User: Which surface of the target does this binder cover? The target is the preprotein translocase subunit SecB from Cesiribacter, and the binder is a 92-residue minibinder.

Target sequence: MEKKKVNLGLSIAGIVELGFYVNEEVSLPEGKEAGLNITLSVEPQLAEEMVRFTVEAGFNLPDEPARFLAGGKVRTDYKVENLKSLAVKQGEEERLELPDQIAITMLSIAISHLRALLARSVCGTRHSHLILPIVNPAELFQQVKAKATNE

Starting binder: STFELTFEDLDGEEIKLIAKDDKIFIEYDGVRKELTLKENEKKTVPFESKKGARMTATVKRVNGKKIVIIIVVKYKNGNILIKIIFNRIPVN

Predicted structure:
């Protein structure tokens, strides 16, 4: 596919808070590092030339992962002009292939939205020290592109 | 010295991560595969659900005791689910 030279207009159409929680009844023991679970959902909306990135993160007790400390969920809606030009059909499958730099930018921005809003949500609580770490977006994107060939 | 984490993909299919006795297992749609690693090693294994979703699971052992697990599920409709789990192997 040779559509990677198409200029894509990328903008943020929406930032939607889907929920935050802070459990002040539970404390992270001093010297312990919290467990962290990050979930990203990427949902292309080709008819609307939109891509929705939903990021959810939860901090939990390391020895009791079901006991949450704090977390949140934010959706970033991207408008991507010419998104349909990136859809490729192979047989009966349809694949969306974003240029690497655009995908990396979208991942970084979406995670940063959650990092900031979660920090605001825990400010002034016993969990105010819980900060989403820096995640290598280039490495993560390479994993998204990985083929299942290691068998 | 163990942990087990269960969650669902976007189709409601169960994904299990099991760390037990320095072994790591990942189970998806009834298929279990081992991902046991040496220090600073990275391993990726593929899965496919009965509904045609394709999953890869990557486990990376970093900084001695820490494990990063990255699960990517790609669906026929173009949806993608990414799960990143930061945990440590329980040790003395």
């Amino acid at each position: 596919m040779e559509k990677k030279k198409v200029n894509l207009g990328l903008s943020i159409a929406g930032i939607v808070e889907l929920g935050f929680y802070v459990n002040e009844e539970v404390s992270l023991p001093e010297g312990k590092e919290a467990g962290l679970n990050i979930t990203l959902s990427v949902e292309p909306q080709l008819a609307e030339e939109m891509v929705r990135f939903t990021v959810e993160a939860g901090f939990n007790l390391p020895d009791e992962p079901a006991r949450f400390l704090a977390g949140g969920k934010v959706r970033t809606d991207y408008k991507v002009e010419n998104l349909k030009s990136l859809a490729v059909k192979q047989g009966e499958e349809e694949r969306l292939e974003l240029p690497d730099q655009i995908a990396i930018t979208m991942l970084s921005i979406a995670i940063s939205h959650l990092r900031a809003l979660l920090a605001r949500s825990v400010c002034g609580t016993r969990h105010s020290h819980l900060i989403l770490p820096i995640v290598n977006p280039a490495e993560l994107f390479q994993q998204v592109k990985a083929k299942a060939t290691n068998e | 010295s163990t942990f087990e984490l269960t969650f669902e993909d976007l189709d409601g299919e169960e994904i299990k991560l099991i760390a037990k006795d320095d072994k790591i297992f990942i189970e998806y749609d009834g298929v279990r595969k081992e991902l046991t690693l040496k220090e600073n090693e990275k391993k990726t294994v593929p899965f496919e659900s009965k509904k045609g979703a394709r999953m890869t699971a990557t486990v990376k052992r970093v900084n001695g005791k820490k494990i990063v697990i990255i699960i990517v599920v790609k669906y026929k409709n173009g949806n993608i689910l990414i799960k990143i789990i930061f945990n440590r192997i329980p040790v003395n």

Expert: It covers an exposed strand edge, L36 to V42 of the target, and a neighbouring helix bearing E139, L140, Q143 and V144. Binder strand 8 pairs with that edge through backbone hydrogen bonds, while strands 6 and 7 face the helix. All structures and binding effects here are computed, not measured. Each variant is compared with the parent, the best design so far.

User: Is this binder improved by M55L?

Expert: It appears so; predicted binding improves. Neither side chain at this strand 6 position holds a contact with the target. Elsewhere, the backbones of binder T56 and I70 gain hydrogen bonds to target Q143, and binder F86 meets target P133, though binder I84 leaves target L40. Leucine, being less flexible, may help settle the sheet. M55L is carried forward in the new parent.

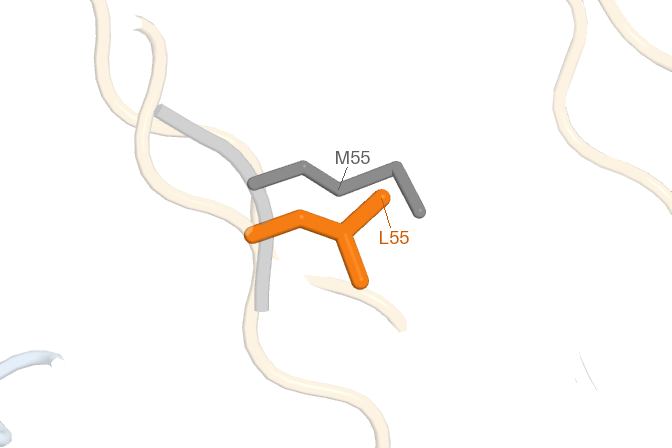
M55L, with the old side chain gray and the new one orange; target residues are blue in close-ups, but none is near enough here. Only one of the repeated predictions is pictured each time, with dashes for its possible hydrogen bonds; only those that persist from model to model count as bonds in the text.

User: If P46K were adopted, would it be worth keeping for binding?

Expert: No, predicted binding declines. The strand 5 proline rests against target A148, whereas lysine only grazes K147, A148 and E151. Binder T56 also loses a hydrogen bond to target Q143, and binder F86 leaves P133. A compact ring may suit this spot better than a long, charged chain.

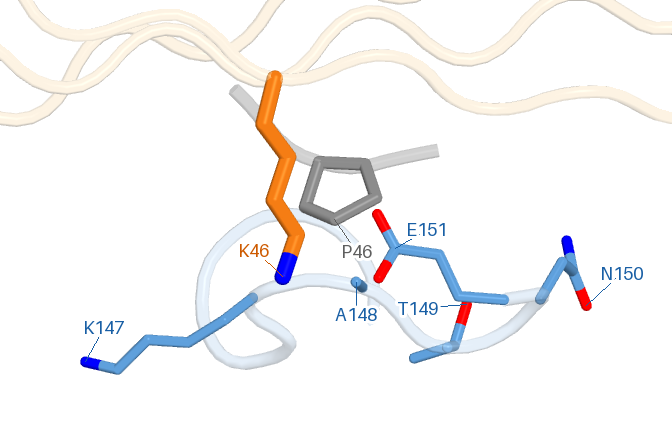
P46K beside target K147, A148 and E151.

User: Assume T56I were introduced. Is binding predicted to drop?

Expert: Yes, it is. This strand 6 threonine bonds to target Q143 through both backbone and side chain. Isoleucine has no hydroxyl, makes neither bond and merely brushes target A146 and A148. Binder I70 loses its bond to Q143 too, suggesting that this polar network holds together as a unit.

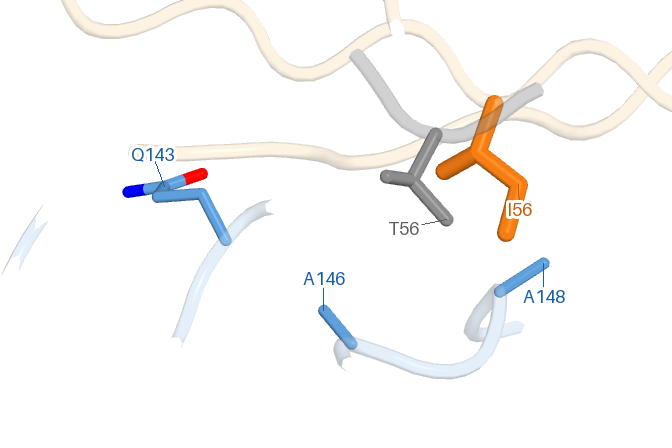
T56I with target Q143, A146 and A148.

User: Say we engineered K33P into the binder. Gain, loss or no real change?

Expert: A predicted loss. Position 33, on strand 4, has no lasting target contact in parent or variant. Proline lacks a backbone NH and may distort the sheet, which could explain why binder T56 loses a bond to target Q143 and binder F86 leaves P133.

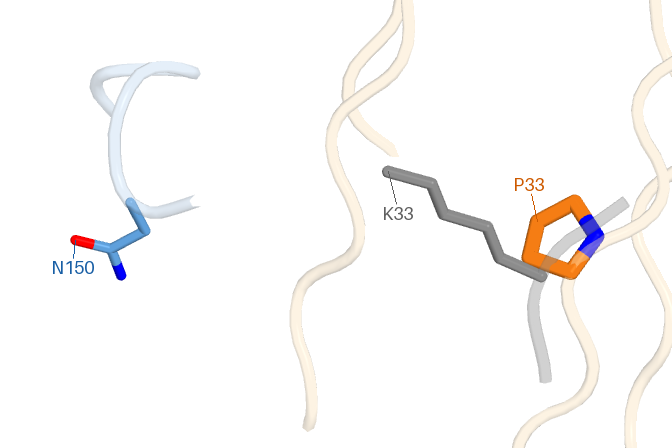
K33P near target N150.

User: How would F47M/K60H affect affinity?

Expert: Predicted affinity decreases. Binder K60, on strand 6, forms a salt bridge with target E139, which the shorter, mostly neutral histidine gives up. Position 47, on strand 5, stays off the target either way. The lost bridge is a plausible cause, despite a new one between binder R88 and target E33, but the swaps' effects cannot be separated.

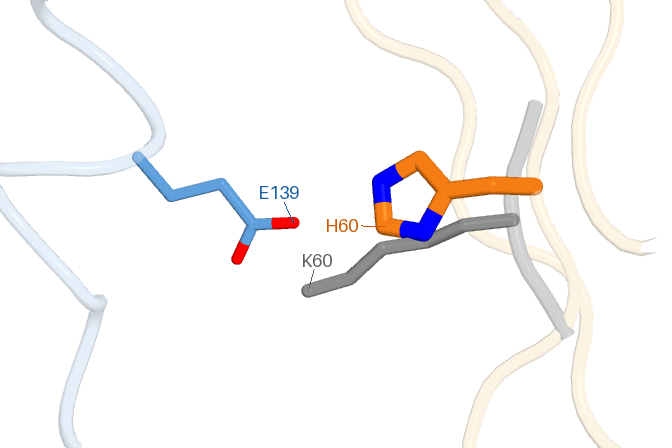
K60H beside target E139.

User: Does N77D improve the binder?

Expert: It appears not; predicted binding worsens. Neither asparagine nor aspartate in this loop engages the target, and binder K43 even gains a salt bridge to target E151. The contacts don't explain the decline.

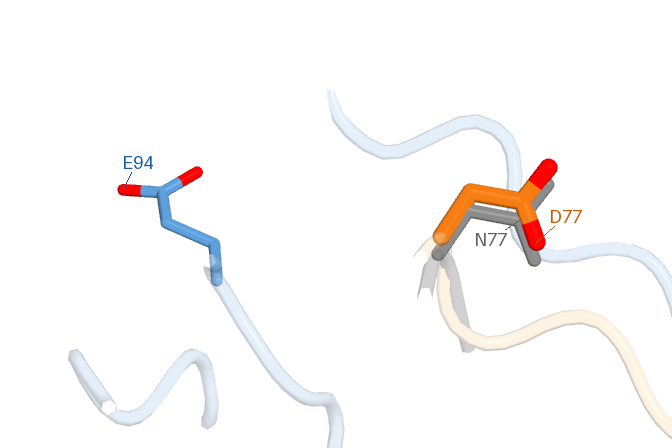
N77D near target E94.

User: Would A57T be worth keeping?

Expert: No, binding is expected to decline. Alanine and threonine at this strand 6 position both just skim target Q143, so the added hydroxyl brings no new bond. The contacts offer no reason for the drop.

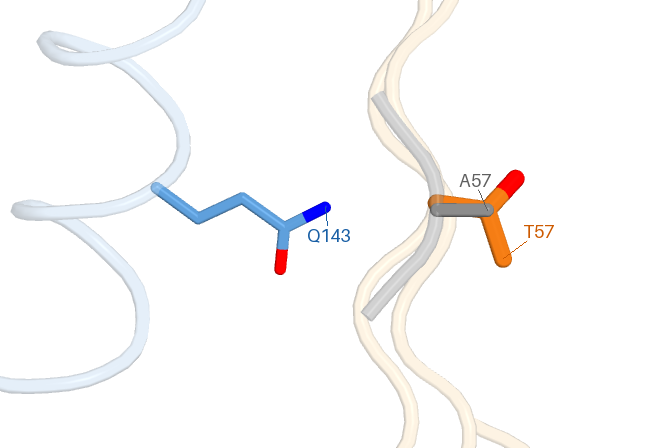
A57T beside target Q143.

User: Suppose I70K/I71N were introduced. Is binding predicted to fall?

Expert: Yes, sharply. On strand 7, binder I70 lies against target L140 and Q143, while position 71 has no lasting contact before or after. Lysine still touches L140 but now bonds to the backbone of target E139 and L140. The pose shifts, breaking the T56 bonds to Q143 and the K60 bridge to E139. Charge on a hydrophobic patch may be responsible, or asparagine may weaken the binder's fold.

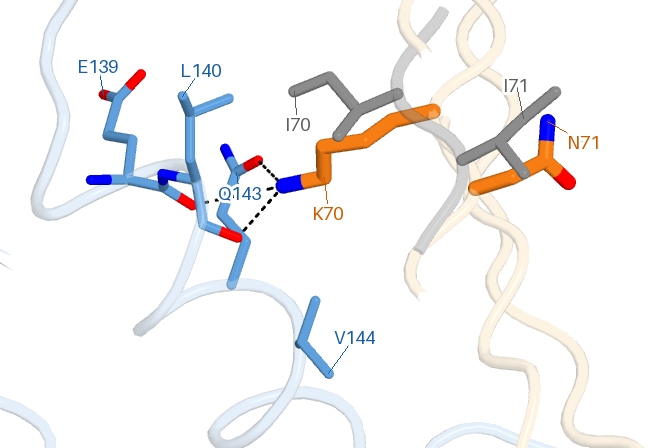
I70K/I71N with target E139, L140, Q143 and V144.

User: And K60R: gain, loss or no real change?

Expert: A loss, as modelled. Arginine keeps the positive charge yet hardly reaches target E139, and the salt bridge disappears. Binder F3 and I80 also lose touch with target P65 and V144, respectively. Since histidine misses the bridge too, lysine's shape probably matters alongside its charge.

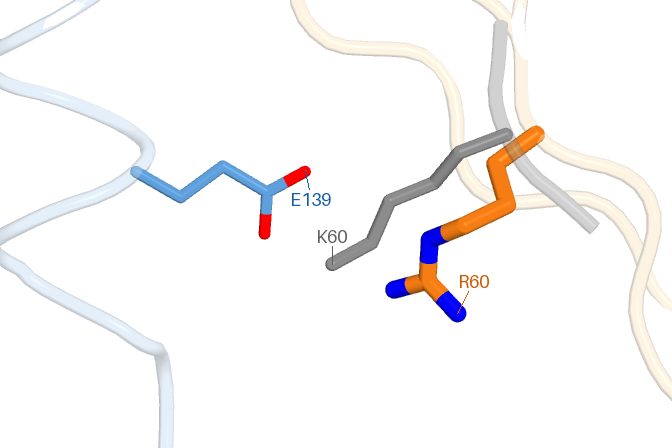
K60R beside target E139.

User: Evaluate the effect of F86W/N87F on affinity.

Expert: Computed affinity falls steeply. Binder F86, ending strand 8, nestles among target L36, I38 and P133. Tryptophan keeps the backbone pairing with L36 but loses P133. In the following loop, phenylalanine cannot replace the hydrogen bond from N87 to target E33. The backbone bonds from binder T56 and I70 to Q143 also vanish. Either swap could contribute.

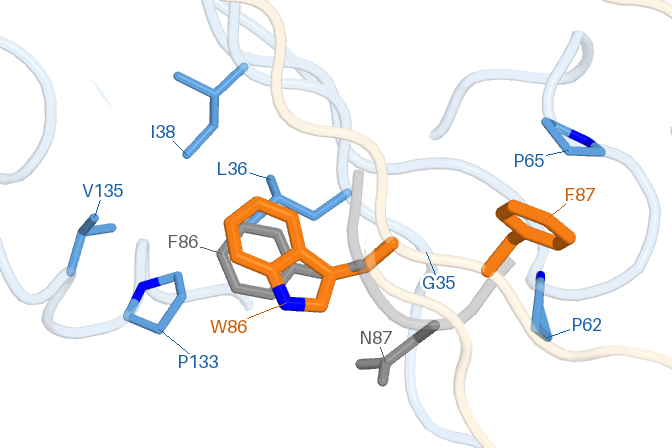
F86W/N87F with target L36, I38 and P133.

User: Is the binder improved by N79G?

Expert: Apparently not; modelled binding weakens. This strand 8 asparagine leans against target E43, while glycine has only fleeting contact with V42 and P44. Removing the side chain may also loosen the strand that pairs with the target.

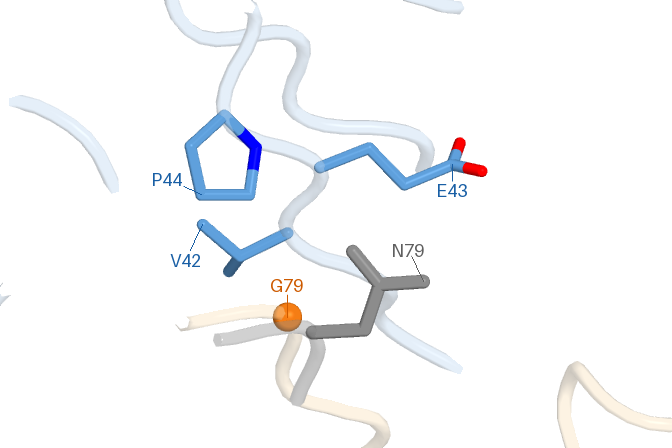
N79G with target V42, E43 and P44.

User: If V72H were adopted, would it be worth keeping?

Expert: No, it is predicted to be far worse. The strand 7 valine fits against target Q143 and V144. With histidine, no reliable bound arrangement emerges, so its contacts are unknown. A larger, polar ring may not fit against the helix.

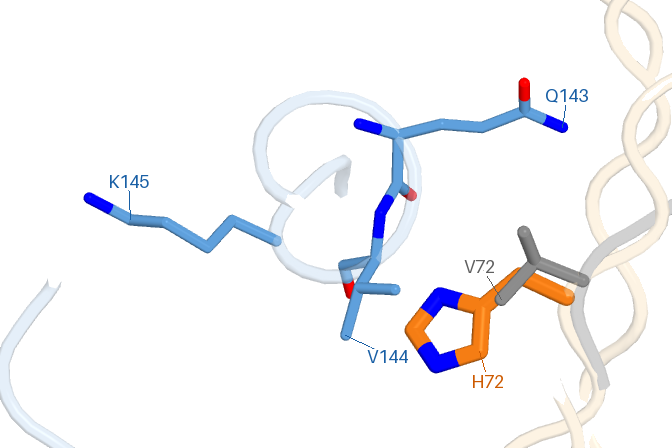
V72H laid onto the parent's pose, with target Q143, V144 and K145.

User: Assume P46R/F86W were introduced. Is binding predicted to drop?

Expert: Yes. Arginine preserves proline's contact with target A148, and tryptophan this time retains L36 and P133 but loses I38. Binder T56 and I70 each lose a bond to target Q143. In both variants containing it, tryptophan covers only part of phenylalanine's patch, though it never appears alone and so cannot take sole blame.

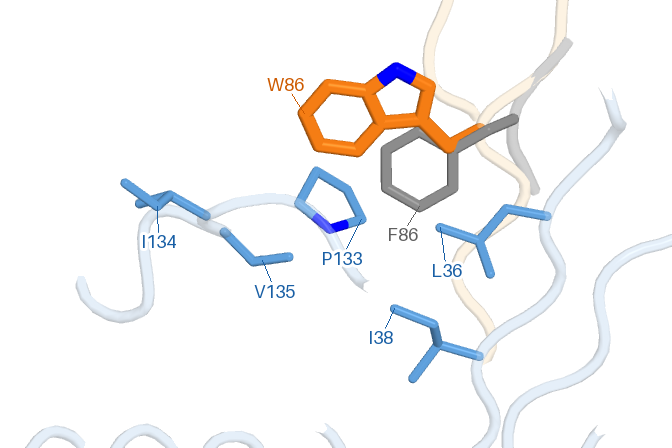
F86W with target L36, I38 and P133.

User: Say we engineered in L10F/K66H. Gain, loss or no real change?

Expert: A large predicted loss. At loop position 10, phenylalanine makes fuller contact with target S41 than leucine does. On strand 7, histidine reduces the K66 salt bridge with target E33 to a hydrogen bond. The K60 bridge and the backbone bonds to Q143 also go, so either swap may disturb how the sheet sits.

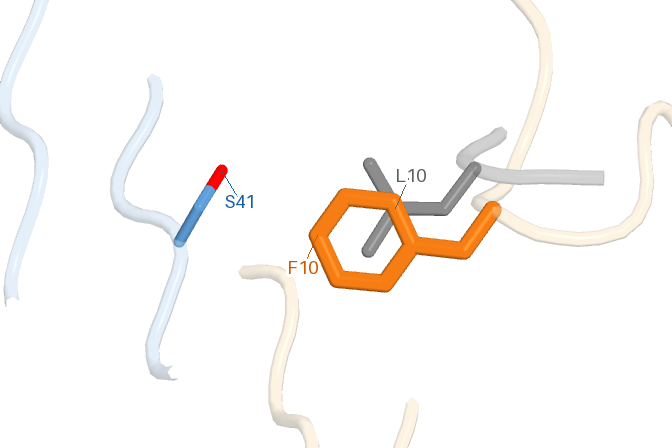
L10F beside target S41.

User: What does N77Y do to affinity?

Expert: Predicted affinity drops greatly. The loop asparagine holds no target contact, yet with tyrosine the complex cannot be modelled with confidence. As aspartate also fares worse, asparagine may support the turn into strand 8, though the contacts cannot show this.

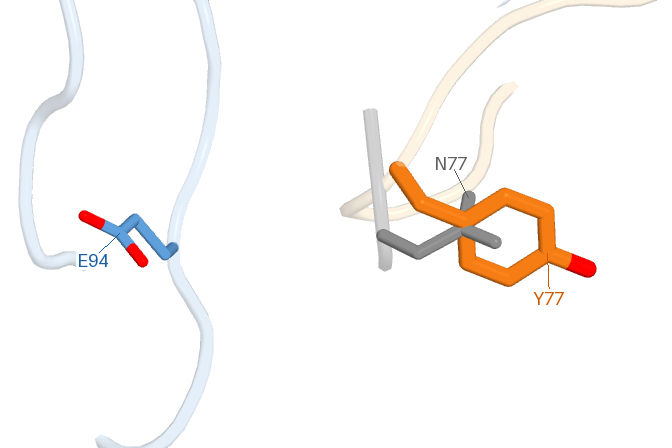
N77Y laid onto the parent's pose, near target E94.

User: Is the binder improved by L5Q/K74I?

Expert: It appears so; predicted binding strengthens. On strand 1, glutamine touches target P65 as leucine does. On strand 7, isoleucine gives up lysine's hydrogen bond to the backbone of target V144 but stays against that residue, while binder I82 loses contact with it. A hydrophobic, strand-favoring side chain plausibly suits V144, but neither swap is isolated. Both are carried forward.

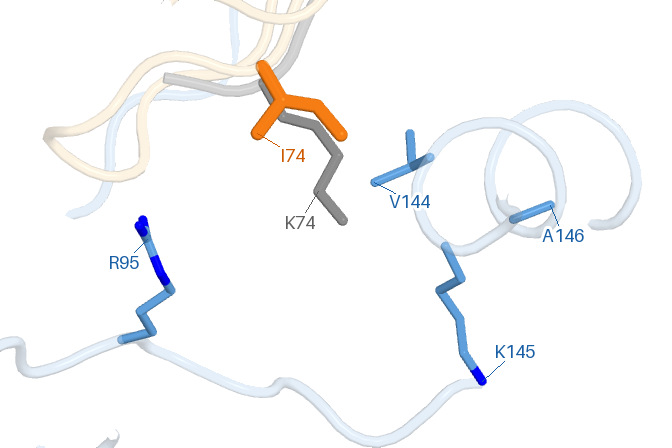
K74I with target R95, V144, K145 and A146.

User: Which design is best overall?

Expert: The one carrying L5Q/M55L/K74I. Its modelled interface is confident, and it is predicted to bind far better than the start.

Final binder: STFEQTFEDLDGEEIKLIAKDDKIFIEYDGVRKELTLKENEKKTVPFESKKGARLTATVKRVNGKKIVIIIVVIYKNGNILIKIIFNRIPVN

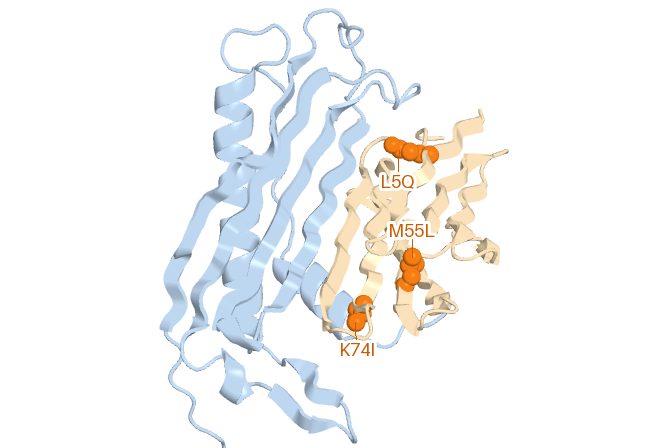
The final complex, target pale blue and binder pale orange, with side chains that differ from the start as orange spheres.

User: What does this target want from a binder?

Expert: The predictions favor a strand paired with its exposed edge: binder I80, I82, I84 and F86 bond to the backbones of target V42, L40, I38 and L36, with hydrophobic side chains and phenylalanine at 86. Against L140, Q143 and V144 of the helix, they favor branched aliphatic residues at binder 70, 72 and 74, with T56 and T58 hydrogen bonding to Q143. At the rim, binder K60 and K66 pair with target E139 and E33, and N87 also bonds to E33.

They argue against charge or polar bulk at binder 70 and 72, losing the hydroxyl at 56, replacing K60 even with arginine, and putting proline or glycine into the strands at 33 or 79. P46, A57 and N77 are best kept. Positions without direct contact matter too, as the preference for leucine at 55 shows.